# Reading an antibody interface: worked questions on an RNA-binding protein

The target is an RNA-binding protein from Chitinophagaceae, and the binder is an antibody Fv made of a VH and a VL chain, each numbered sequentially.

Target sequence: MNIKVSNLNRLTTVQHLLNLFVPFGVVQSVKIVKKDITGRSQGTGYVKMDRFSGNSAINGLNYFRFMNFYIEVSEAPM

Starting VH and VL sequences: VH: EVQLQQSGPELVKPGASVKISCKASGYTSTEGDINWMKQSPEKSLEWIGEIDISDGETTDNQKFKAKATLTVDKSSSTAYMQLKSLTSEDSAVYYCARNLLRYWGQGTSVTVSS VL: DIVLTQSPASLAVSLGQRATISCRASESLVSNGKNRLQWYQQKPGQPPKVLIYAASKLESGVPARFSGSGSGTDFSLNIHPVEEDDIAMYFCQQNATQPWTFGGGTKLEIK

Every structure and binding effect described here is a computed prediction; nothing has been measured.

## CDR-H1 and CDR-H3 at Pro23, Phe24 and Phe64

Q: The first variant carries Tyr27Gln/Leu100Asn, both in VH. Position 27 is in CDR-H1 and position 100 in CDR-H3, and each mutation replaces a large, mostly nonpolar side chain with a polar amide. What happens to binding?

A: Tyr27Gln/Leu100Asn is predicted to be strongly deleterious, so the parent sequence stays as it is. In the parent, VH Tyr27 lies against Pro23 and Phe24 of the target, while VH Leu100 lies against the target's Tyr63 and Tyr70. The model of the variant is too uncertain to show what Gln27 and Asn100 touch instead. A likely reason is that polar amides replace nonpolar surface facing rings, but the pair cannot say which mutation matters more.

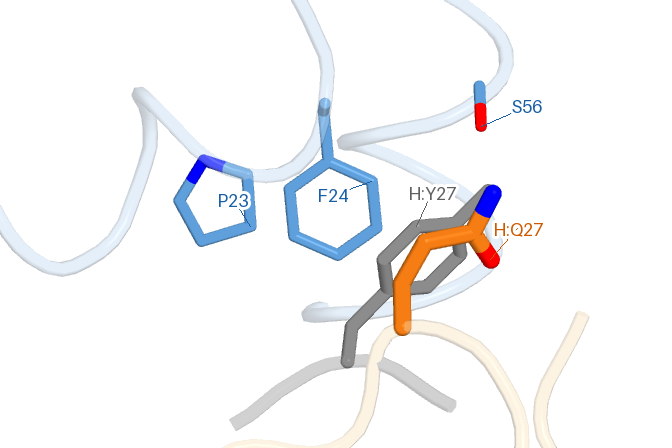
Close-up of VH Tyr27Gln near target residues Pro23, Phe24 and Ser56, with the old side chain in gray, the new one in orange and the target's residues in blue. Each close-up shows one of several predicted models, with close polar atoms joined by dashes; only those that persist from model to model count as bonds in the text.

Q: One residue along CDR-H1, the mutation VH Thr28Asn exchanges a small hydroxyl side chain for a slightly longer amide. Does it help, hurt or do nothing?

A: Thr28Asn is predicted to improve binding, and it becomes part of the parent sequence. Thr28 packs against the target's Phe64. Asn28 keeps that contact and adds a side-chain hydrogen bond to the backbone of the target's Leu20. Elsewhere, VH Tyr103 gains a hydrogen bond to the target's Asn59. The simplest inference is that the amide adds a polar contact without giving up the packing.

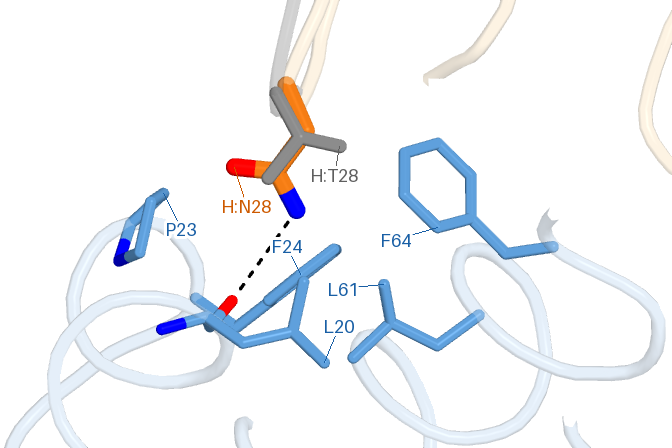
Close-up of VH Thr28Asn with target residues Leu20, Pro23, Phe24, Leu61 and Phe64.

## CDR-H3, CDR-H2 and the base of CDR-H1

Q: The next variant, VH Asn99Phe/VL Gln38Trp, puts a large aromatic ring in CDR-H3 and another in CDR-L1. Does more aromatic surface pay off?

A: This variant is predicted to bind worse than the parent sequence, which is kept. VH Asn99 makes side-chain hydrogen bonds to the backbone of the target's Gly60 and Asn62 while resting on Tyr63 and Phe64. Phe99 still covers Tyr63 and Phe64 and reaches Leu61, but those hydrogen bonds are gone. In VL, Trp38 packs on the target's Tyr63, which Gln38 only grazes. VH Gly32 also loses a backbone-to-backbone hydrogen bond with the target's Arg65. A plausible reading is that the added ring contacts do not repay the lost polar ones, though the two mutations are not separated.

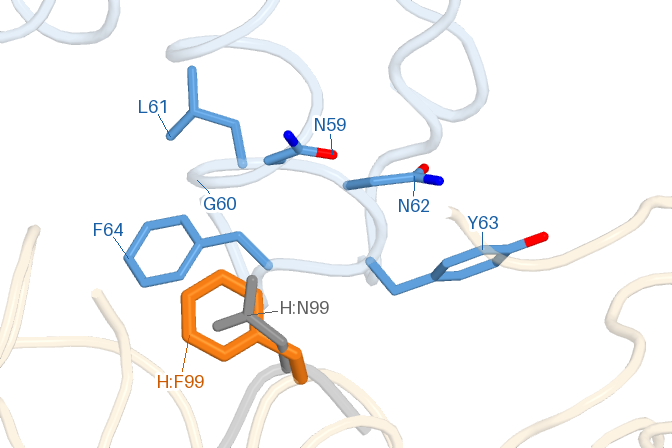
Close-up of VH Asn99Phe with target residues Asn59, Gly60, Leu61, Asn62, Tyr63 and Phe64.

Q: Consider VH Glu57Tyr/VL Ser60Gly. The first mutation, in CDR-H2, swaps a charge for an aromatic ring; the second, in CDR-L2, removes a small polar side chain. What is the effect?

A: The pair is predicted to be neutral, and the parent sequence does not change. Neither Glu57 nor Tyr57 holds a lasting contact with the target. VL Ser60 brushes the target's Asn59, and Gly60 loses even that. Side chains this far out of the interface probably have little to contribute, whatever their chemistry.

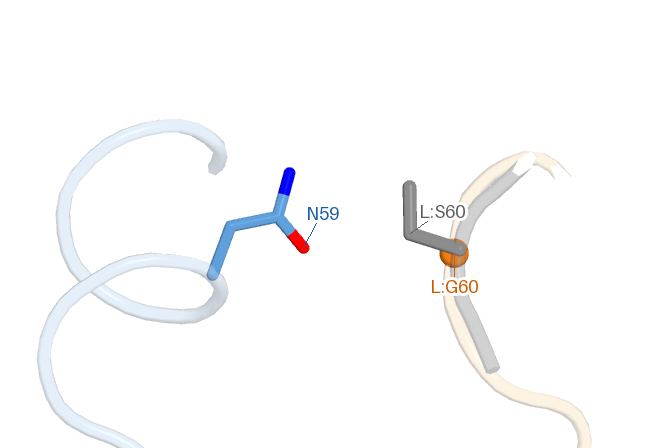
Close-up of VL Ser60Gly beside target residue Asn59.

Q: At the end of CDR-H1, VH Asn35Met replaces a polar amide with a flexible, nonpolar side chain of greater length. How does the variant compare?

A: Asn35Met is predicted to impair binding severely, so it is not carried forward. VH Asn35 hydrogen-bonds to the target's Tyr70; Met35 packs on the same tyrosine instead. VH Asp33 picks up a hydrogen bond to Tyr70, but it no longer packs there, and Gly32 loses its backbone hydrogen bond with the target's Arg65. Methionine cannot replace the amide's hydrogen bond, which probably accounts for part of the loss.

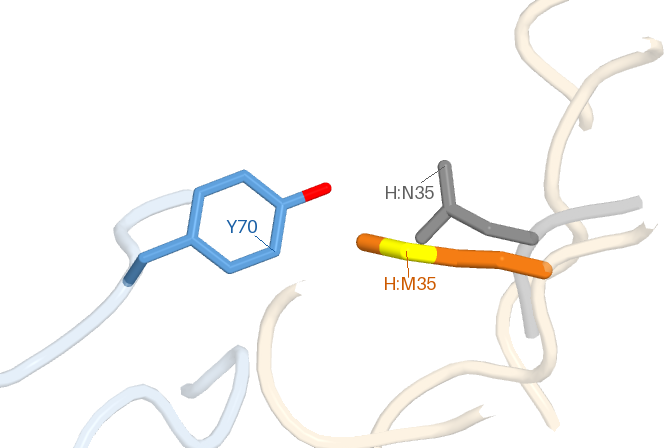
Close-up of VH Asn35Met at target residue Tyr70.

## Both chains around Tyr63, and the Glu72 edge

Q: The variant VH Glu31Gln/VL Tyr53Leu neutralizes an acid in CDR-H1 and replaces an aromatic ring with a smaller aliphatic side chain in the VL framework, just before CDR-L2. Which way does it go?

A: It is predicted to be beneficial, and both mutations enter the parent sequence. The contacts hardly change: residue 31 of VH packs on the target's Phe64 and Phe66 either way, and residue 53 of VL packs on Tyr63 either way. Losing a negative charge beside two phenylalanines may help, but the contacts do not prove it, and neither mutation can claim the gain alone.

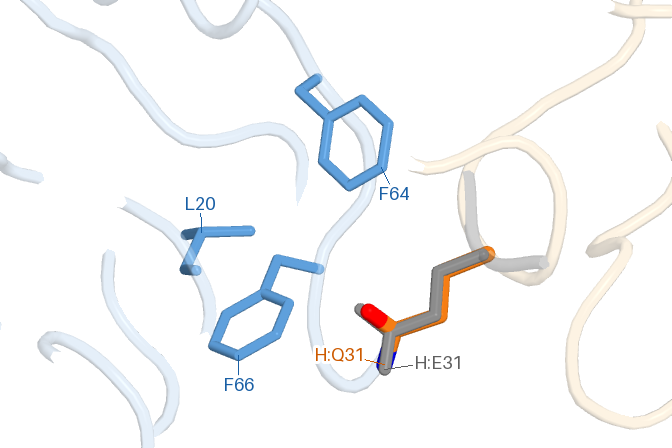
Close-up of VH Glu31Gln with target residues Leu20, Phe64 and Phe66.

Q: Next door in CDR-L2, VL Ala54Tyr grows a methyl group into a full phenol ring. Is there an advantage in filling this space?

A: Ala54Tyr is expected to reduce affinity, and the parent sequence is retained. VL Ala54 only skims the target's Tyr63, whereas Tyr54 packs on both Tyr63 and Glu72. In exchange, VL Arg36 loses its salt bridge with Glu72, and VL Lys34 no longer packs against that residue. New packing by VH Glu50 on Arg65 and by VL Trp100 on Tyr70 does not rescue the prediction. The bulky ring probably disturbs the basic residues that serve Glu72.

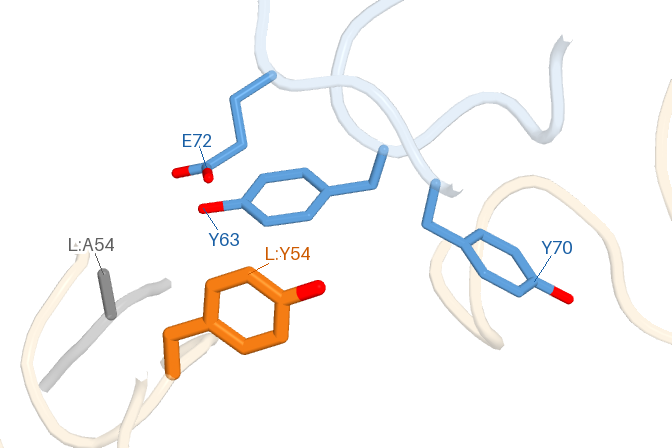
Close-up of VL Ala54Tyr with target residues Tyr63, Tyr70 and Glu72.

Q: VH Arg102Lys, in CDR-H3, keeps the positive charge but changes the group that carries it. Is charge enough?

A: Apparently not: Arg102Lys is predicted to bind worse, and Arg102 stays in the parent sequence. Both side chains hydrogen-bond to the backbone of the target's Asn59 and Asn62, and both pack on Tyr63. Only arginine also packs on Asn62. Arginine's larger, flatter end group likely covers more of this surface than lysine's amine.

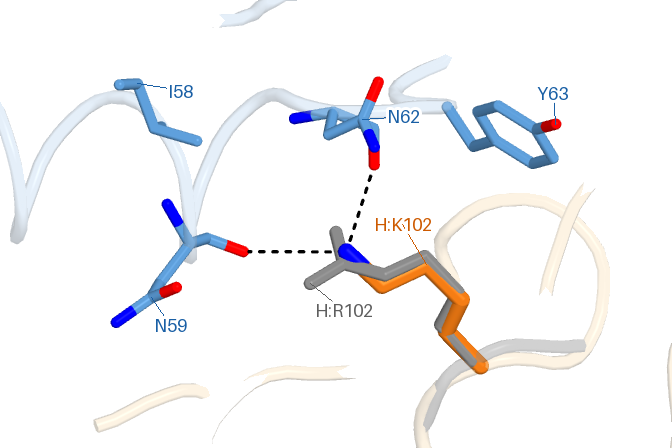
Close-up of VH Arg102Lys with target residues Ile58, Asn59, Asn62 and Tyr63.

## The start of CDR-H1, and CDR-L2

Q: The mutation VH Tyr27Pro returns to the start of CDR-H1, now placing a compact, rigid, nonpolar residue where the tyrosine stands. What does it do?

A: Tyr27Pro is predicted to enhance affinity and joins the parent sequence. Tyr27 packs on the target's Phe24 in this parent, and Pro27 does the same. The contacts therefore do not explain the gain. Proline's rigidity may steady the loop, but that is only a possibility.

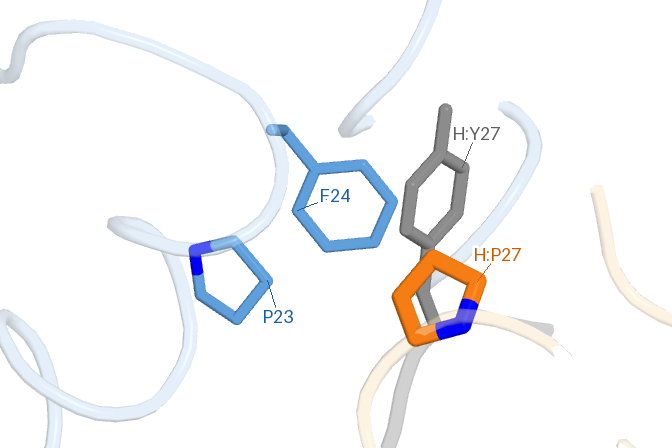
Close-up of VH Tyr27Pro with target residues Pro23 and Phe24.

Q: VL Ser60Gly, seen earlier only alongside another mutation, is now tested by itself in CDR-L2. Does it matter alone?

A: On its own, Ser60Gly is predicted to be neutral, and the parent sequence keeps its serine. The slight touch between VL Ser60 and the target's Asn59 disappears with no visible cost. A contact so weak probably adds little to binding.

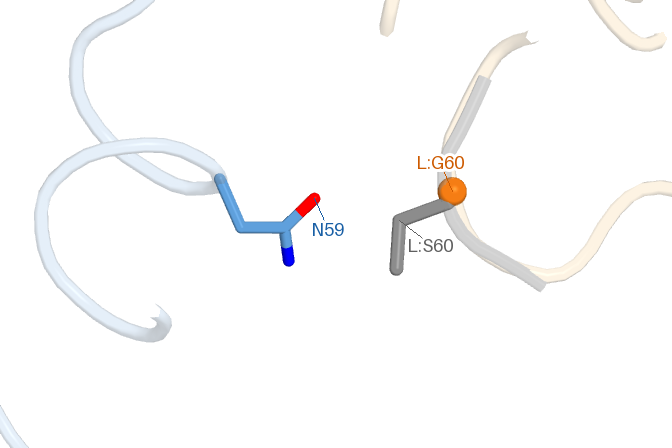
Close-up of VL Ser60Gly, tested alone, beside target residue Asn59.

Q: VL Ser60Thr goes the other way, adding a methyl group while keeping the hydroxyl. Does extra size at this position change the answer?

A: No clear change is predicted for Ser60Thr either, so nothing is carried forward. Thr60 grazes the target's Asn59 just as Ser60 does. The added methyl group seems too small to turn this passing touch into a firm contact.

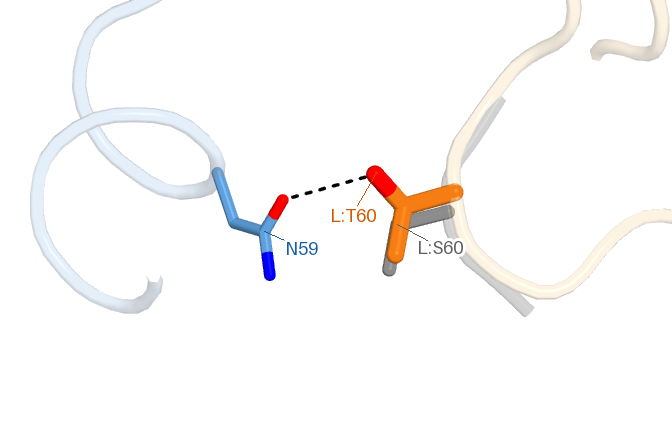
Close-up of VL Ser60Thr beside target residue Asn59.

## CDR-H1 at Phe64 and Arg65, CDR-L1 and CDR-H2

Q: VH Pro27Gly/Gln31Leu changes two CDR-H1 residues together. One mutation strips away a rigid ring; the other turns a polar amide into a greasy side chain. How does binding respond?

A: The double variant is predicted to bind far worse, leaving the parent sequence unchanged. Pro27 packs on the target's Phe24, while Gly27 scarcely meets it. Leu31 still packs on Phe64 and Phe66, as Gln31 does. The visible loss is thus at position 27, where glycine has no side chain to offer, but the pair does not show whether Leu31 is harmful too.

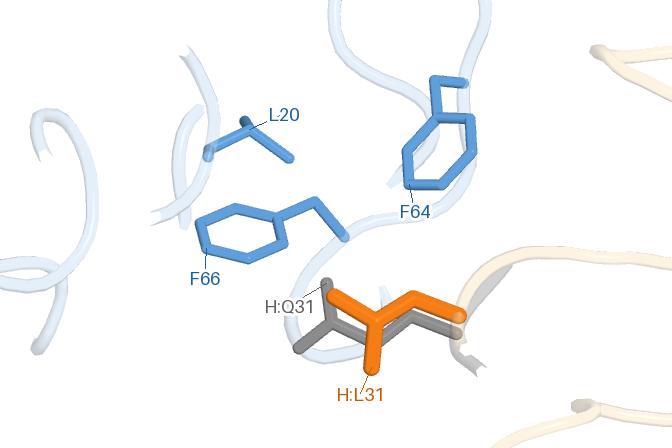
Close-up of VH Gln31Leu with target residues Leu20, Phe64 and Phe66.

Q: VH Gly32Lys places a long, positively charged side chain at a CDR-H1 position that has none. Can the interface make use of it?

A: Gly32Lys is predicted to be strongly deleterious, so Gly32 remains. The glycine sits lightly against the target's Phe64 and Arg65. Lys32 packs on Phe64, but the whole binding pose shifts: Pro27 leaves Phe24, Asn28 leaves Phe64, and Asn99 loses its hydrogen bond to the backbone of Gly60. Gln31 and Asp33 of VH gain hydrogen bonds, to the Gly60 backbone and to Tyr70, without making up for this. The close approach here probably has no room for a long side chain.

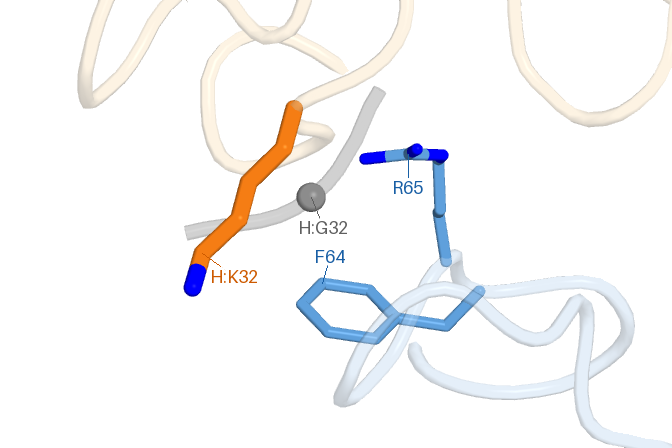
Close-up of VH Gly32Lys with target residues Phe64 and Arg65.

Q: In CDR-L1, VL Val30Leu extends one aliphatic side chain by a single carbon. Is the difference felt?

A: Val30Leu is predicted to make no real difference, and the parent sequence stands. Neither Val30 nor Leu30 has a steady contact with the target. The similar chemistry and the distance from the target both fit this result.

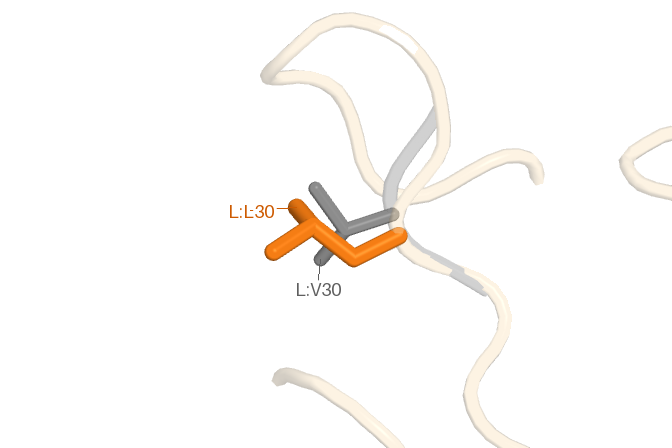
Close-up of VL Val30Leu, with no target residue close enough to be drawn.

Q: Finally, VH Glu50Val in CDR-H2 trades an acid for a nonpolar, branched side chain. What does the interface lose or gain?

A: Glu50Val is predicted to impair binding, and the glutamate is kept. VH Glu50 forms a salt bridge with the target's Arg65 and a hydrogen bond to Tyr70. Val50 merely brushes Tyr70. VH Asn35 also loses its hydrogen bond to Tyr70, although Asp33 gains one. Valine has no charge to offer Arg65, which is the likeliest source of the penalty.

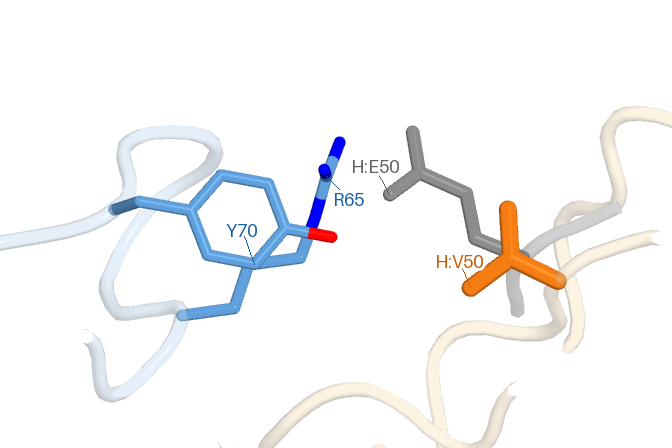
Close-up of VH Glu50Val with target residues Arg65 and Tyr70.

The last parent sequence is the best design overall. It carries Tyr27Pro, Thr28Asn and Glu31Gln in VH and Tyr53Leu in VL, and it is predicted to bind far better than the starting design.

Final VH and VL sequences: VH: EVQLQQSGPELVKPGASVKISCKASGPNSTQGDINWMKQSPEKSLEWIGEIDISDGETTDNQKFKAKATLTVDKSSSTAYMQLKSLTSEDSAVYYCARNLLRYWGQGTSVTVSS VL: DIVLTQSPASLAVSLGQRATISCRASESLVSNGKNRLQWYQQKPGQPPKVLILAASKLESGVPARFSGSGSGTDFSLNIHPVEEDDIAMYFCQQNATQPWTFGGGTKLEIK

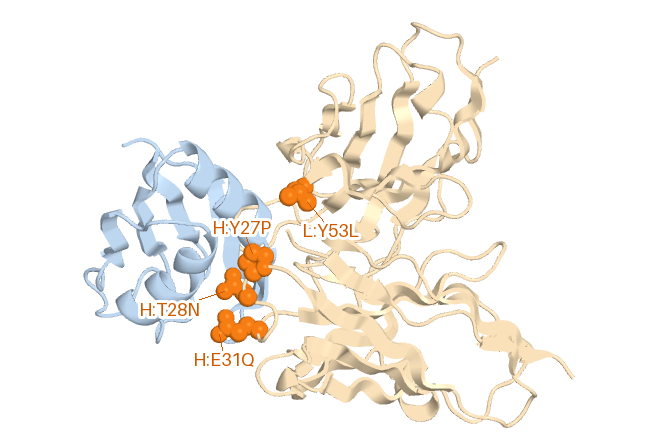
The whole final complex, with the target in pale blue, the binder in pale orange and the side chains that differ from the start shown as orange spheres.

## What this target wants from a binder

The predictions favor a CDR-H1 that stays compact and close. At VH 27, proline against the target's Phe24 does better than tyrosine, while glutamine and glycine appear only in double variants that fare badly. At VH 28, asparagine is preferred to threonine. Gln31 comes with a gain shared with VL Leu53, and Leu31 with a loss shared with Gly27, so the ideal residue at 31 remains open. Gly32 should stay free of a long side chain such as lysine, and Asn35 should keep its amide for Tyr70.

The target's Arg65 calls for acids. Glu50 is supported by its own mutation; VH Asp52 also forms a salt bridge with Arg65, but it is never varied.

CDR-H3 needs both polar and nonpolar groups. Asn99 and Arg102 reach the backbone around Asn59 to Asn62, and lysine is a poorer substitute for Arg102. Leu100 packs on Tyr63 and Tyr70. The evidence for Asn99 and Leu100 comes from double variants, so it is less certain.

On the VL side, Lys34 and Arg36 pair with the target's Glu72. They are untested directly, but the predictions advise against crowding them with a large ring at position 54. A leucine at VL 53 is compatible with Tyr63.

VL positions 30 and 60 tolerate the small changes tried, and VH 57 appears equally permissive, so they offer little leverage. What the predictions warn against most is exchanging a specific hydrogen bond or salt bridge for general nonpolar contact, or forcing bulk into a place where the chains already sit close.